Nanobody design against a DUF4406 domain-containing protein

The binder covered a largely nonpolar stretch near the C-terminus of a DUF4406 domain-containing protein from Pseudomonadota. Prolines, valines and alanines made up much of this surface, alongside a few charged residues.

Target sequence: MKRLYIAGPMSGLPDLNFPAFHAEAARLRDLGYRVVNPAEINVDPSLGWAACMRADIAQLVTCDGVALLPGWENSRGARLEQHIAQSLGMPTVPAAALVDRVTEVEPCTC

Starting nanobody (VHH, 123 residues): DVQLVESGGGLVQPGGSLRLSCAASGFTISDYDMSWFRQAPGKEREFIGAIRSDSSKTYYADSEKGRFTISRDNSKNTLYLQMNSLRPEDTAVYYCAALRVDYDRPYGMNYYWGQGTLVTVSS

Predicted complex (target, then binder):
């Protein structure tokens, strides 16, 4: 089962853009992905950018790929996450391009 | 080499129509979810719609519902975007993209972009 990290802009947007993160997380989960959603990780943004980013990166490195929200190119955090993912050989794709339902892999019985 | 090449862009008057093509080489589009994006000057790249690898089922951004039609011809290895009732706001570089997820491999996602074709909607 593929685990996807959602990356996108938060700072300077209404409600830290959490509605967009939550909506995309719900959509990808309905398709069958496991989703790491930073808006669910960073429940207290008053901890500061670096603390939130450390928590996000800890989850990012466990994922199979990154789903990019619109505007990620203008976000310091999202650019860093994309750079880390790319450097680790993790695919980074626009979230909107993920439209197919995930087919579950049967558990190994060996 | 894997390549996606868009064509069919150009100048068209408001209310007009255009059909864009996206020809693939180095891989077979029948295995890929194919999508269209566009980017107007000074704006973010915007999703238009996608067509699944296994069907003619298509998905469209709400803003484009009813005006644009995505189709594919696997025998020609080509993706199409039919655009009707064009407006000046549709002026952008249009890109196609191909995505395949390999659920049996870690990090198994193949994702390719084309170089874009310019559509200008102007009197």
């Amino acid at each position: 089962m593929k685990r996807l990290y959602i990356a996108g802009p938060m700072s300077g947007l209404p409600d830290l853009n959490f509605p967009a993160f939550h909506a995309e997380a719900a959509r990808l989960r309905d398709l069958g992905y496991r989703v790491v959603n930073p808006a669910e990780i960073n429940v207290d943004p008053s901890l500061g950018w670096a603390a939130c980013m450390r928590a996000d990166i800890a989850q990012l490195v466990t994922c199979d790929g990154v789903a990019l929200l619109p505007g990620w190119e203008n976000s310091r955090g999202a650019r860093l996450e994309q750079h880390i993912a790319q450097s680790l050989g993790m695919p980074t794709v626009p979230a909107a391009a993920l439209v197919d339902r995930v087919t579950e892999v049967e558990p190994c019985t060996c | 080499d894997v390549q996606l090449v868009e064509s069919g862009g150009g100048l068209v008057q408001p209310g007009g129509s255009l059909r864009l093509s996206c020809a693939a080489s180095g891989f077979t589009i029948s295995d890929y979810d194919m999508s269209w994006f566009r980017q107007a000057p000074g704006k973010e790249r915007e999703f238009i719609g996608a067509i699944r690898s296994d069907s003619s089922k298509t998905y469209y951004a709400d803003s484009e519902k009813g005006r644009f039609t995505i189709s594919r011809d696997n025998s020609k290895n080509t993706l199409y975007l039919q655009m009707n009732s064009l407006r000046p706001e549709d002026t952008a570089v249009y890109y196609c993209a191909a995505l395949r997820v390999d659920y049996d491999r870690p990090y198994g996602m193949n994702y390719y972009w084309g170089q874009g074709t310019l559509v200008t909607v102007s009197s």

Residues were numbered sequentially along each chain, not by an antibody scheme. Every structure and outcome came from prediction, and none was measured.

The first step changed binder tyrosine 103 to glutamate, and predicted binding stayed about level. In CDR3, the tyrosine had rested against target Lys2 and Val102. Glutamate kept Val102 and traded Lys2 for contact with target Thr103, including a hydrogen bond to its backbone. The trade seemed even, and the starting design was retained.

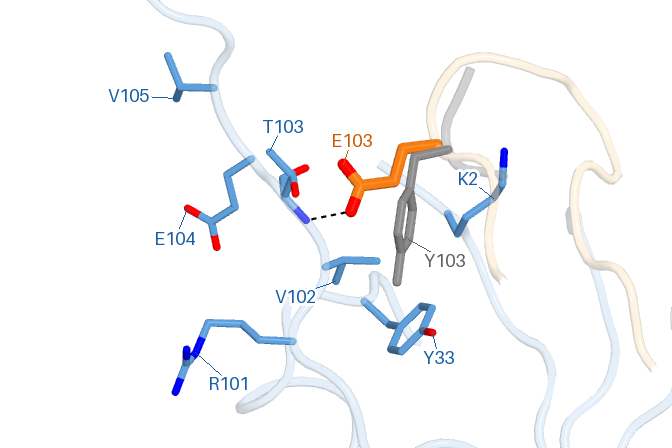
Tyrosine 103 (gray, old) to glutamate (orange, new), with target Lys2, Val102 and Thr103 in blue. Dashes in these pictures mark polar contacts in a single prediction; some don't hold up in repeat predictions, and the text doesn't count them.

Next came binder glycine 108 to leucine, and the computed verdict was weaker binding. This CDR3 glycine had only grazed target Lys2, and the variant could not be placed reliably. The loop may have needed glycine's small size or flexibility, and the change was dropped.

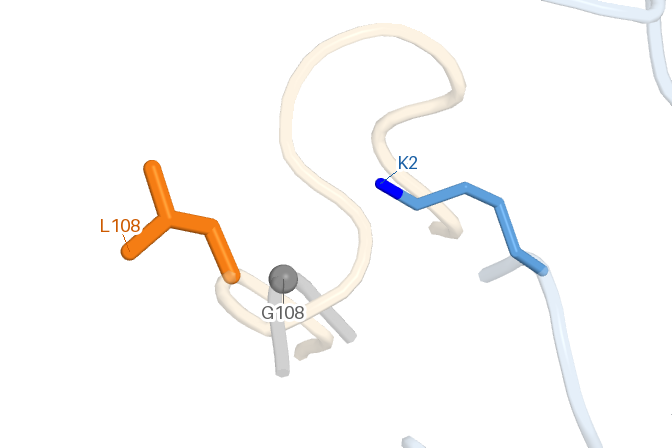
Glycine 108 to leucine, with target Lys2.

With binder valine 101 changed to leucine, modelled binding held roughly steady. This CDR3 position left target Lys2 and just brushed target Tyr33. Binder Tyr103 also lost Lys2, while contact with target Ala97 passed from binder Leu99 to Phe37. The rearrangement brought no clear gain, so valine stayed.

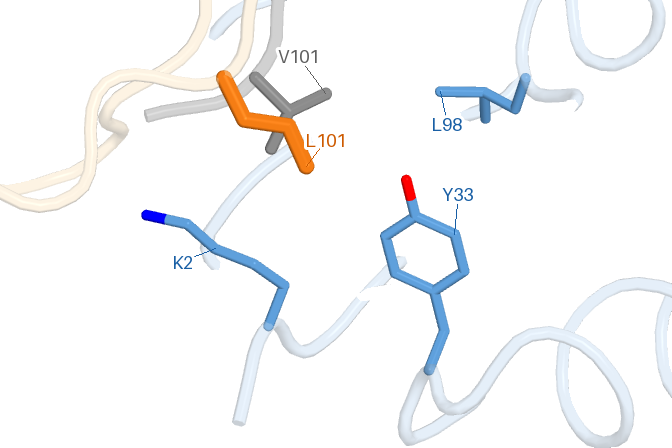
Valine 101 to leucine, with target Lys2, Tyr33 and Leu98.

For binder aspartate 33 to arginine together with tyrosine 103 to tryptophan, binding was expected to fall sharply. Asp33 in CDR1 had lain against target Val99 and the like-charged Asp100, so arginine looked complementary, yet no dependable complex emerged. Either larger side chain could have crowded the interface, and neither was kept.

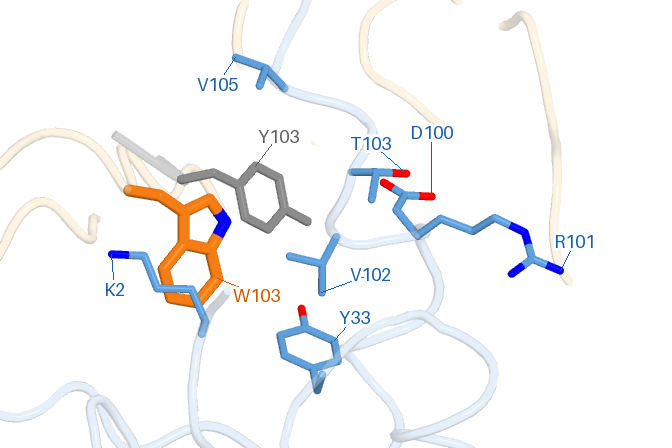
Tyrosine 103 to tryptophan, with target Lys2, Asp100 and Val102.

Changing binder tyrosine 103 to valine and methionine 109 to isoleucine was predicted to strengthen binding. Val103 kept target Val102 but lost Lys2, and Ile109, also in CDR3, kept target Pro91 but lost Val93. Binder Glu44 came near the like-charged target Glu73. These contacts did not explain the gain, and neither change could be credited alone. Both entered the best design so far.

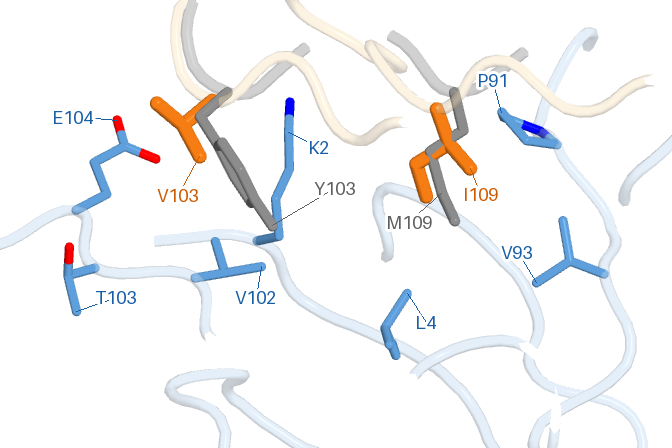
Tyrosine 103 to valine and methionine 109 to isoleucine, with target Lys2, Pro91, Val93 and Val102.

According to the model, binder tyrosine 59 to tryptophan greatly decreased binding. The CDR2 tyrosine had packed against target Val99 and hydrogen-bonded to its backbone. Tryptophan is larger and lacks the hydroxyl, which may be why the binder's placement became uncertain. Tyrosine remained.

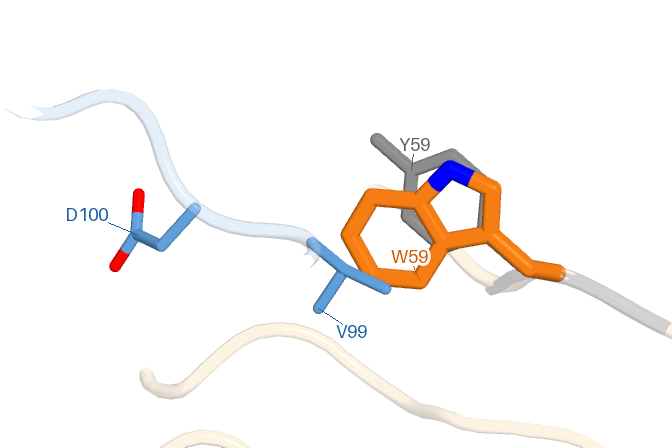
Tyrosine 59 to tryptophan, laid onto the earlier pose, with target Val99 and Asp100.

When binder tyrosine 107 became valine, predicted binding went far down. The CDR3 ring had spanned target Asp64, Met90 and Pro91, whereas valine, probably too short, made no lasting contact. Binder Pro106 gained a backbone hydrogen bond to target Lys2, and binder Glu44 no longer sat near target Glu73, but the change was discarded.

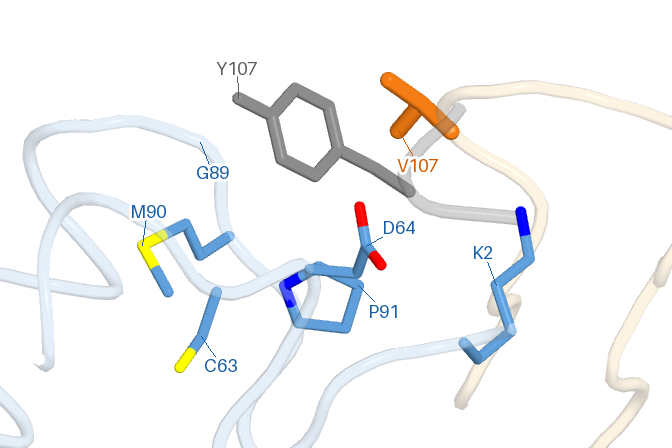
Tyrosine 107 to valine, with target Asp64, Met90 and Pro91.

The next step paired binder arginine 52 to methionine with isoleucine 109 to tyrosine, and the computed verdict was strongly destabilizing for binding. Arg52 in CDR2 had touched target Val99 and formed a salt bridge with Asp100, while Ile109 had covered target Pro91. The variant had no clear binding position and was set aside. The lost charge, the added bulk or both could have been responsible.

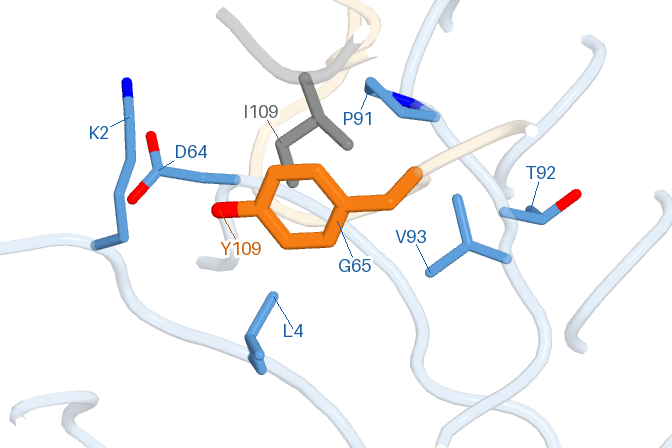
Isoleucine 109 to tyrosine, laid onto the earlier pose, with target Pro91 and Val93.

With binder serine 53 changed to lysine, modelled binding rose. The CDR2 serine had scarcely reached target Asp100, but the longer, positive lysine formed a salt bridge with it, a plausible source of the gain. Binder Arg52 added a hydrogen bond to the backbone of target Val99, and binder Glu44 met target Glu73. Lys53 was carried forward.

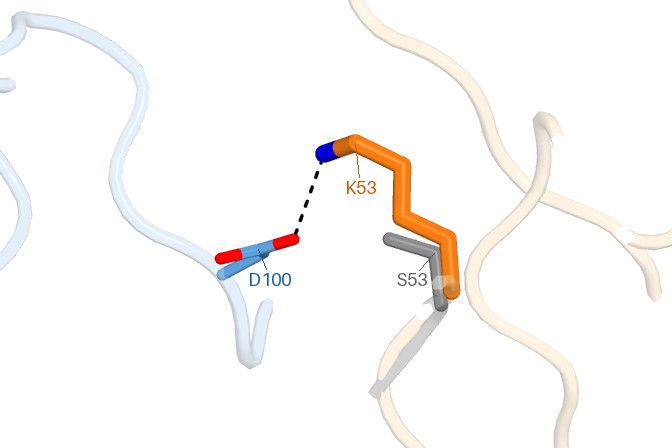
Serine 53 to lysine, with target Asp100.

For binder glycine 108 to glutamate, the model expected a steep fall in binding. Glycine's slight contact with target Lys2 might have suggested an opening for a salt bridge, but no reliable complex appeared. Since leucine had also done harm, space or backbone shape likely mattered here. Glycine stayed.

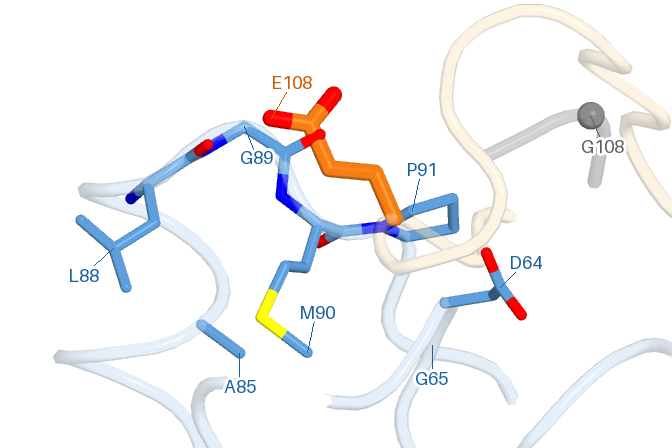
Glycine 108 to glutamate, laid onto the earlier pose, with target Asp64, Met90 and Pro91.

Changing binder tyrosine 111 to glycine was predicted to weaken binding severely. This CDR3 ring had covered target Val93 and Pro94, and without it the binder found no settled position. Lost nonpolar packing and a looser backbone were both plausible causes. The change was rejected.

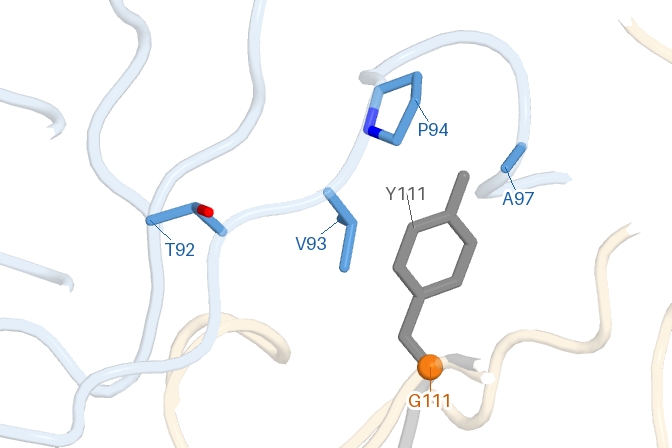
Tyrosine 111 to glycine, laid onto the earlier pose, with target Val93 and Pro94.

In the model, binder aspartate 33 to serine increased binding. Packing against target Val99 and Asp100 gave way to a backbone hydrogen bond with Asp100. Binder Arg52 and Lys53 both lost their salt bridges to that aspartate: Arg52 shifted its packing to Val99, while Lys53 lay against Asp100 and made a backbone hydrogen bond to it. Relief of repulsion between the two aspartates may have outweighed the losses. Ser33 joined the best design so far.

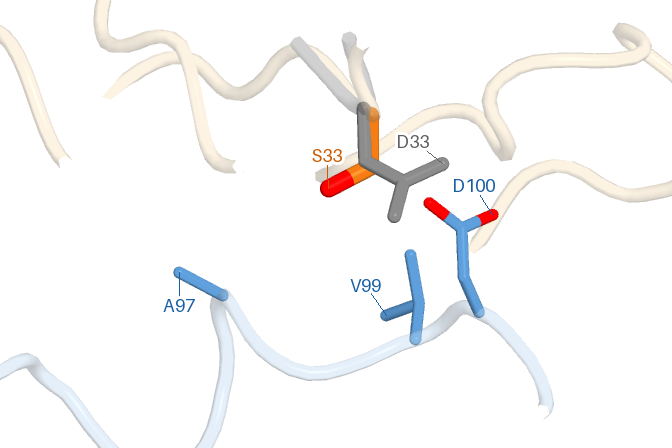
Aspartate 33 to serine, with target Ala97, Val99 and Asp100.

When binder aspartate 102 became threonine, predicted binding went down. This CDR3 residue's backbone hydrogen bond to target Lys2 faded to a glancing contact, and binder Leu99 lost target Val93. The branched, uncharged threonine may have shifted the loop, and aspartate was retained.

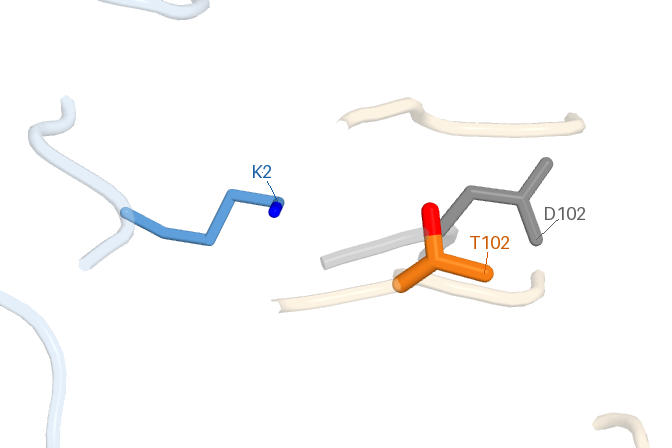
Aspartate 102 to threonine, with target Lys2.

Then came binder alanine 50 to isoleucine, with a computed verdict of much weaker binding. The CDR2 alanine already touched target Val99, and the variant could not be positioned with confidence. There was probably little room beyond a methyl group. Alanine stayed.

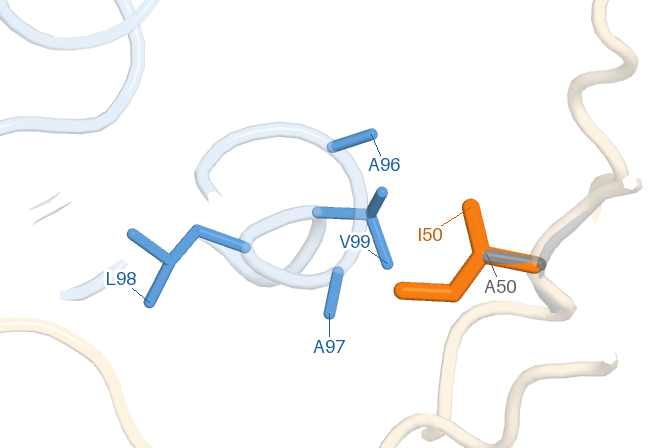
Alanine 50 to isoleucine, laid onto the earlier pose, with target Ala96 and Val99.

With binder serine 33 changed to isoleucine and arginine 52 to asparagine, modelled binding fell a long way. Ser33 had hydrogen-bonded to target Asp100, and Arg52 had held target Val99 through packing and a hydrogen bond, despite lying near the like-charged target Arg101. The complex became uncertain, perhaps from crowding at 33, shorter reach at 52 or both. Neither change was kept.

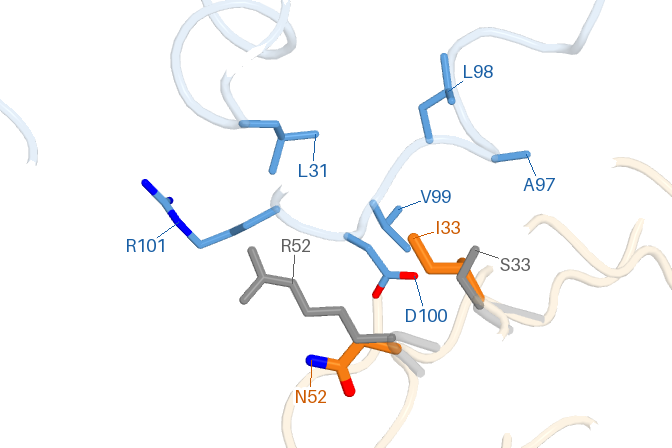
Serine 33 to isoleucine and arginine 52 to asparagine, laid onto the earlier pose, with target Val99, Asp100 and Arg101.

Changing binder tyrosine 111 to phenylalanine was predicted to strengthen binding. Both rings lay on target Val93 and Pro94, so the contacts offered no explanation, though this nonpolar patch may have suited a ring without a hydroxyl. Phe111 was carried forward.

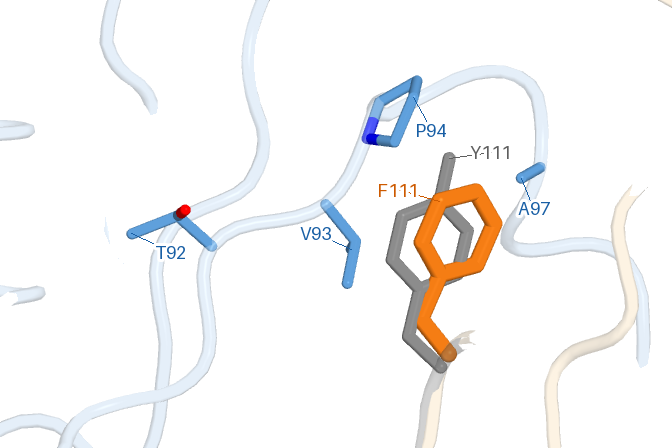
Tyrosine 111 to phenylalanine, with target Val93 and Pro94.

According to the model, binder lysine 53 to tyrosine left binding essentially unaffected. Tyrosine preserved the packing and backbone hydrogen bond with target Asp100. With the salt bridge already gone, positive charge seemed dispensable here. Lysine remained.

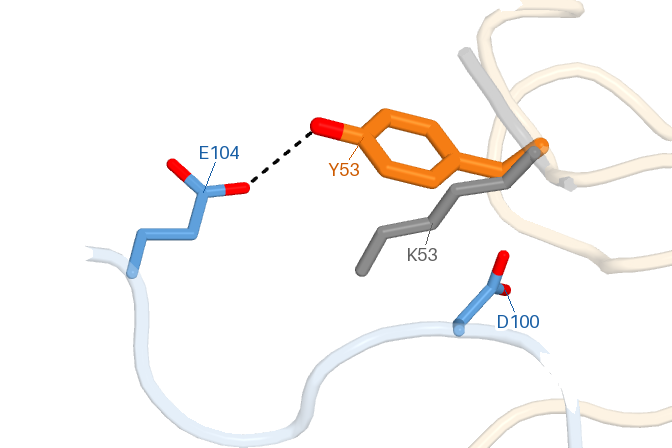
Lysine 53 to tyrosine, with target Asp100 and Glu104.

When binder tyrosine 107 became phenylalanine, predicted binding stayed about the same. The ring still spanned target Asp64, Met90 and Pro91. Beside the valine result, this suggested that the ring mattered and the hydroxyl added little. Tyrosine was retained.

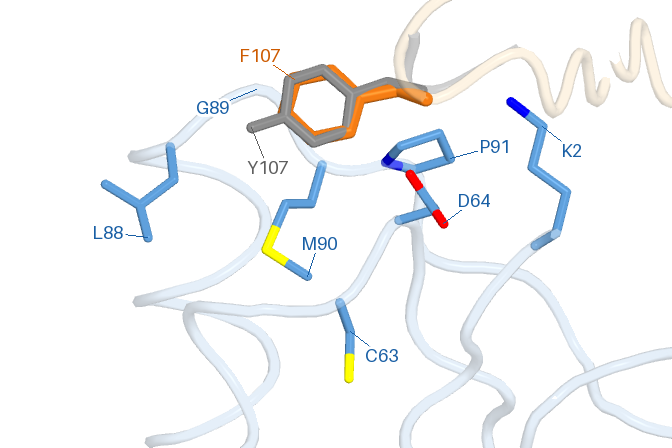
Tyrosine 107 to phenylalanine, with target Asp64, Met90 and Pro91.

The best design overall carried Ser33, Lys53, Val103, Ile109 and Phe111. It was predicted to bind far better than the start, with a confidently modelled interface.

Final sequence: DVQLVESGGGLVQPGGSLRLSCAASGFTISDYSMSWFRQAPGKEREFIGAIRKDSSKTYYADSEKGRFTISRDNSKNTLYLQMNSLRPEDTAVYYCAALRVDVDRPYGINFYWGQGTLVTVSS

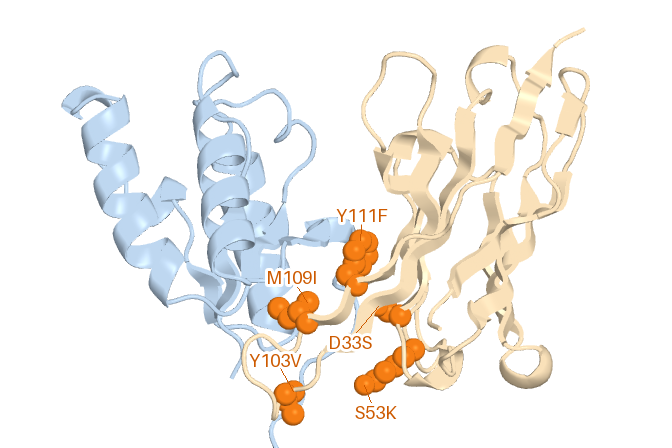
The whole final complex, with the target pale blue, the binder pale orange and the changed side chains as orange spheres.

Around target Val99 and Asp100, the predictions favored a small, neutral serine at binder position 33, alanine at 50, tyrosine at 59 and a side chain at 53 long enough to meet Asp100, either lysine or tyrosine. They also favored keeping binder Arg52, although it was only replaced alongside other changes.

Across target Met90 to Pro94, they favored aromatic rings on the binder: tyrosine or phenylalanine at 107 and preferably phenylalanine at 111, with the unvaried framework residues Phe37 and Trp113 also against Pro94. Binder Val103 and Ile109 were favored as a pair, and binder Asp102 kept its backbone hydrogen bond to target Lys2. The predictions argued against an acid at binder position 33, extra bulk at 50 or 59, losing the ring at 107 or 111, and replacing Gly108.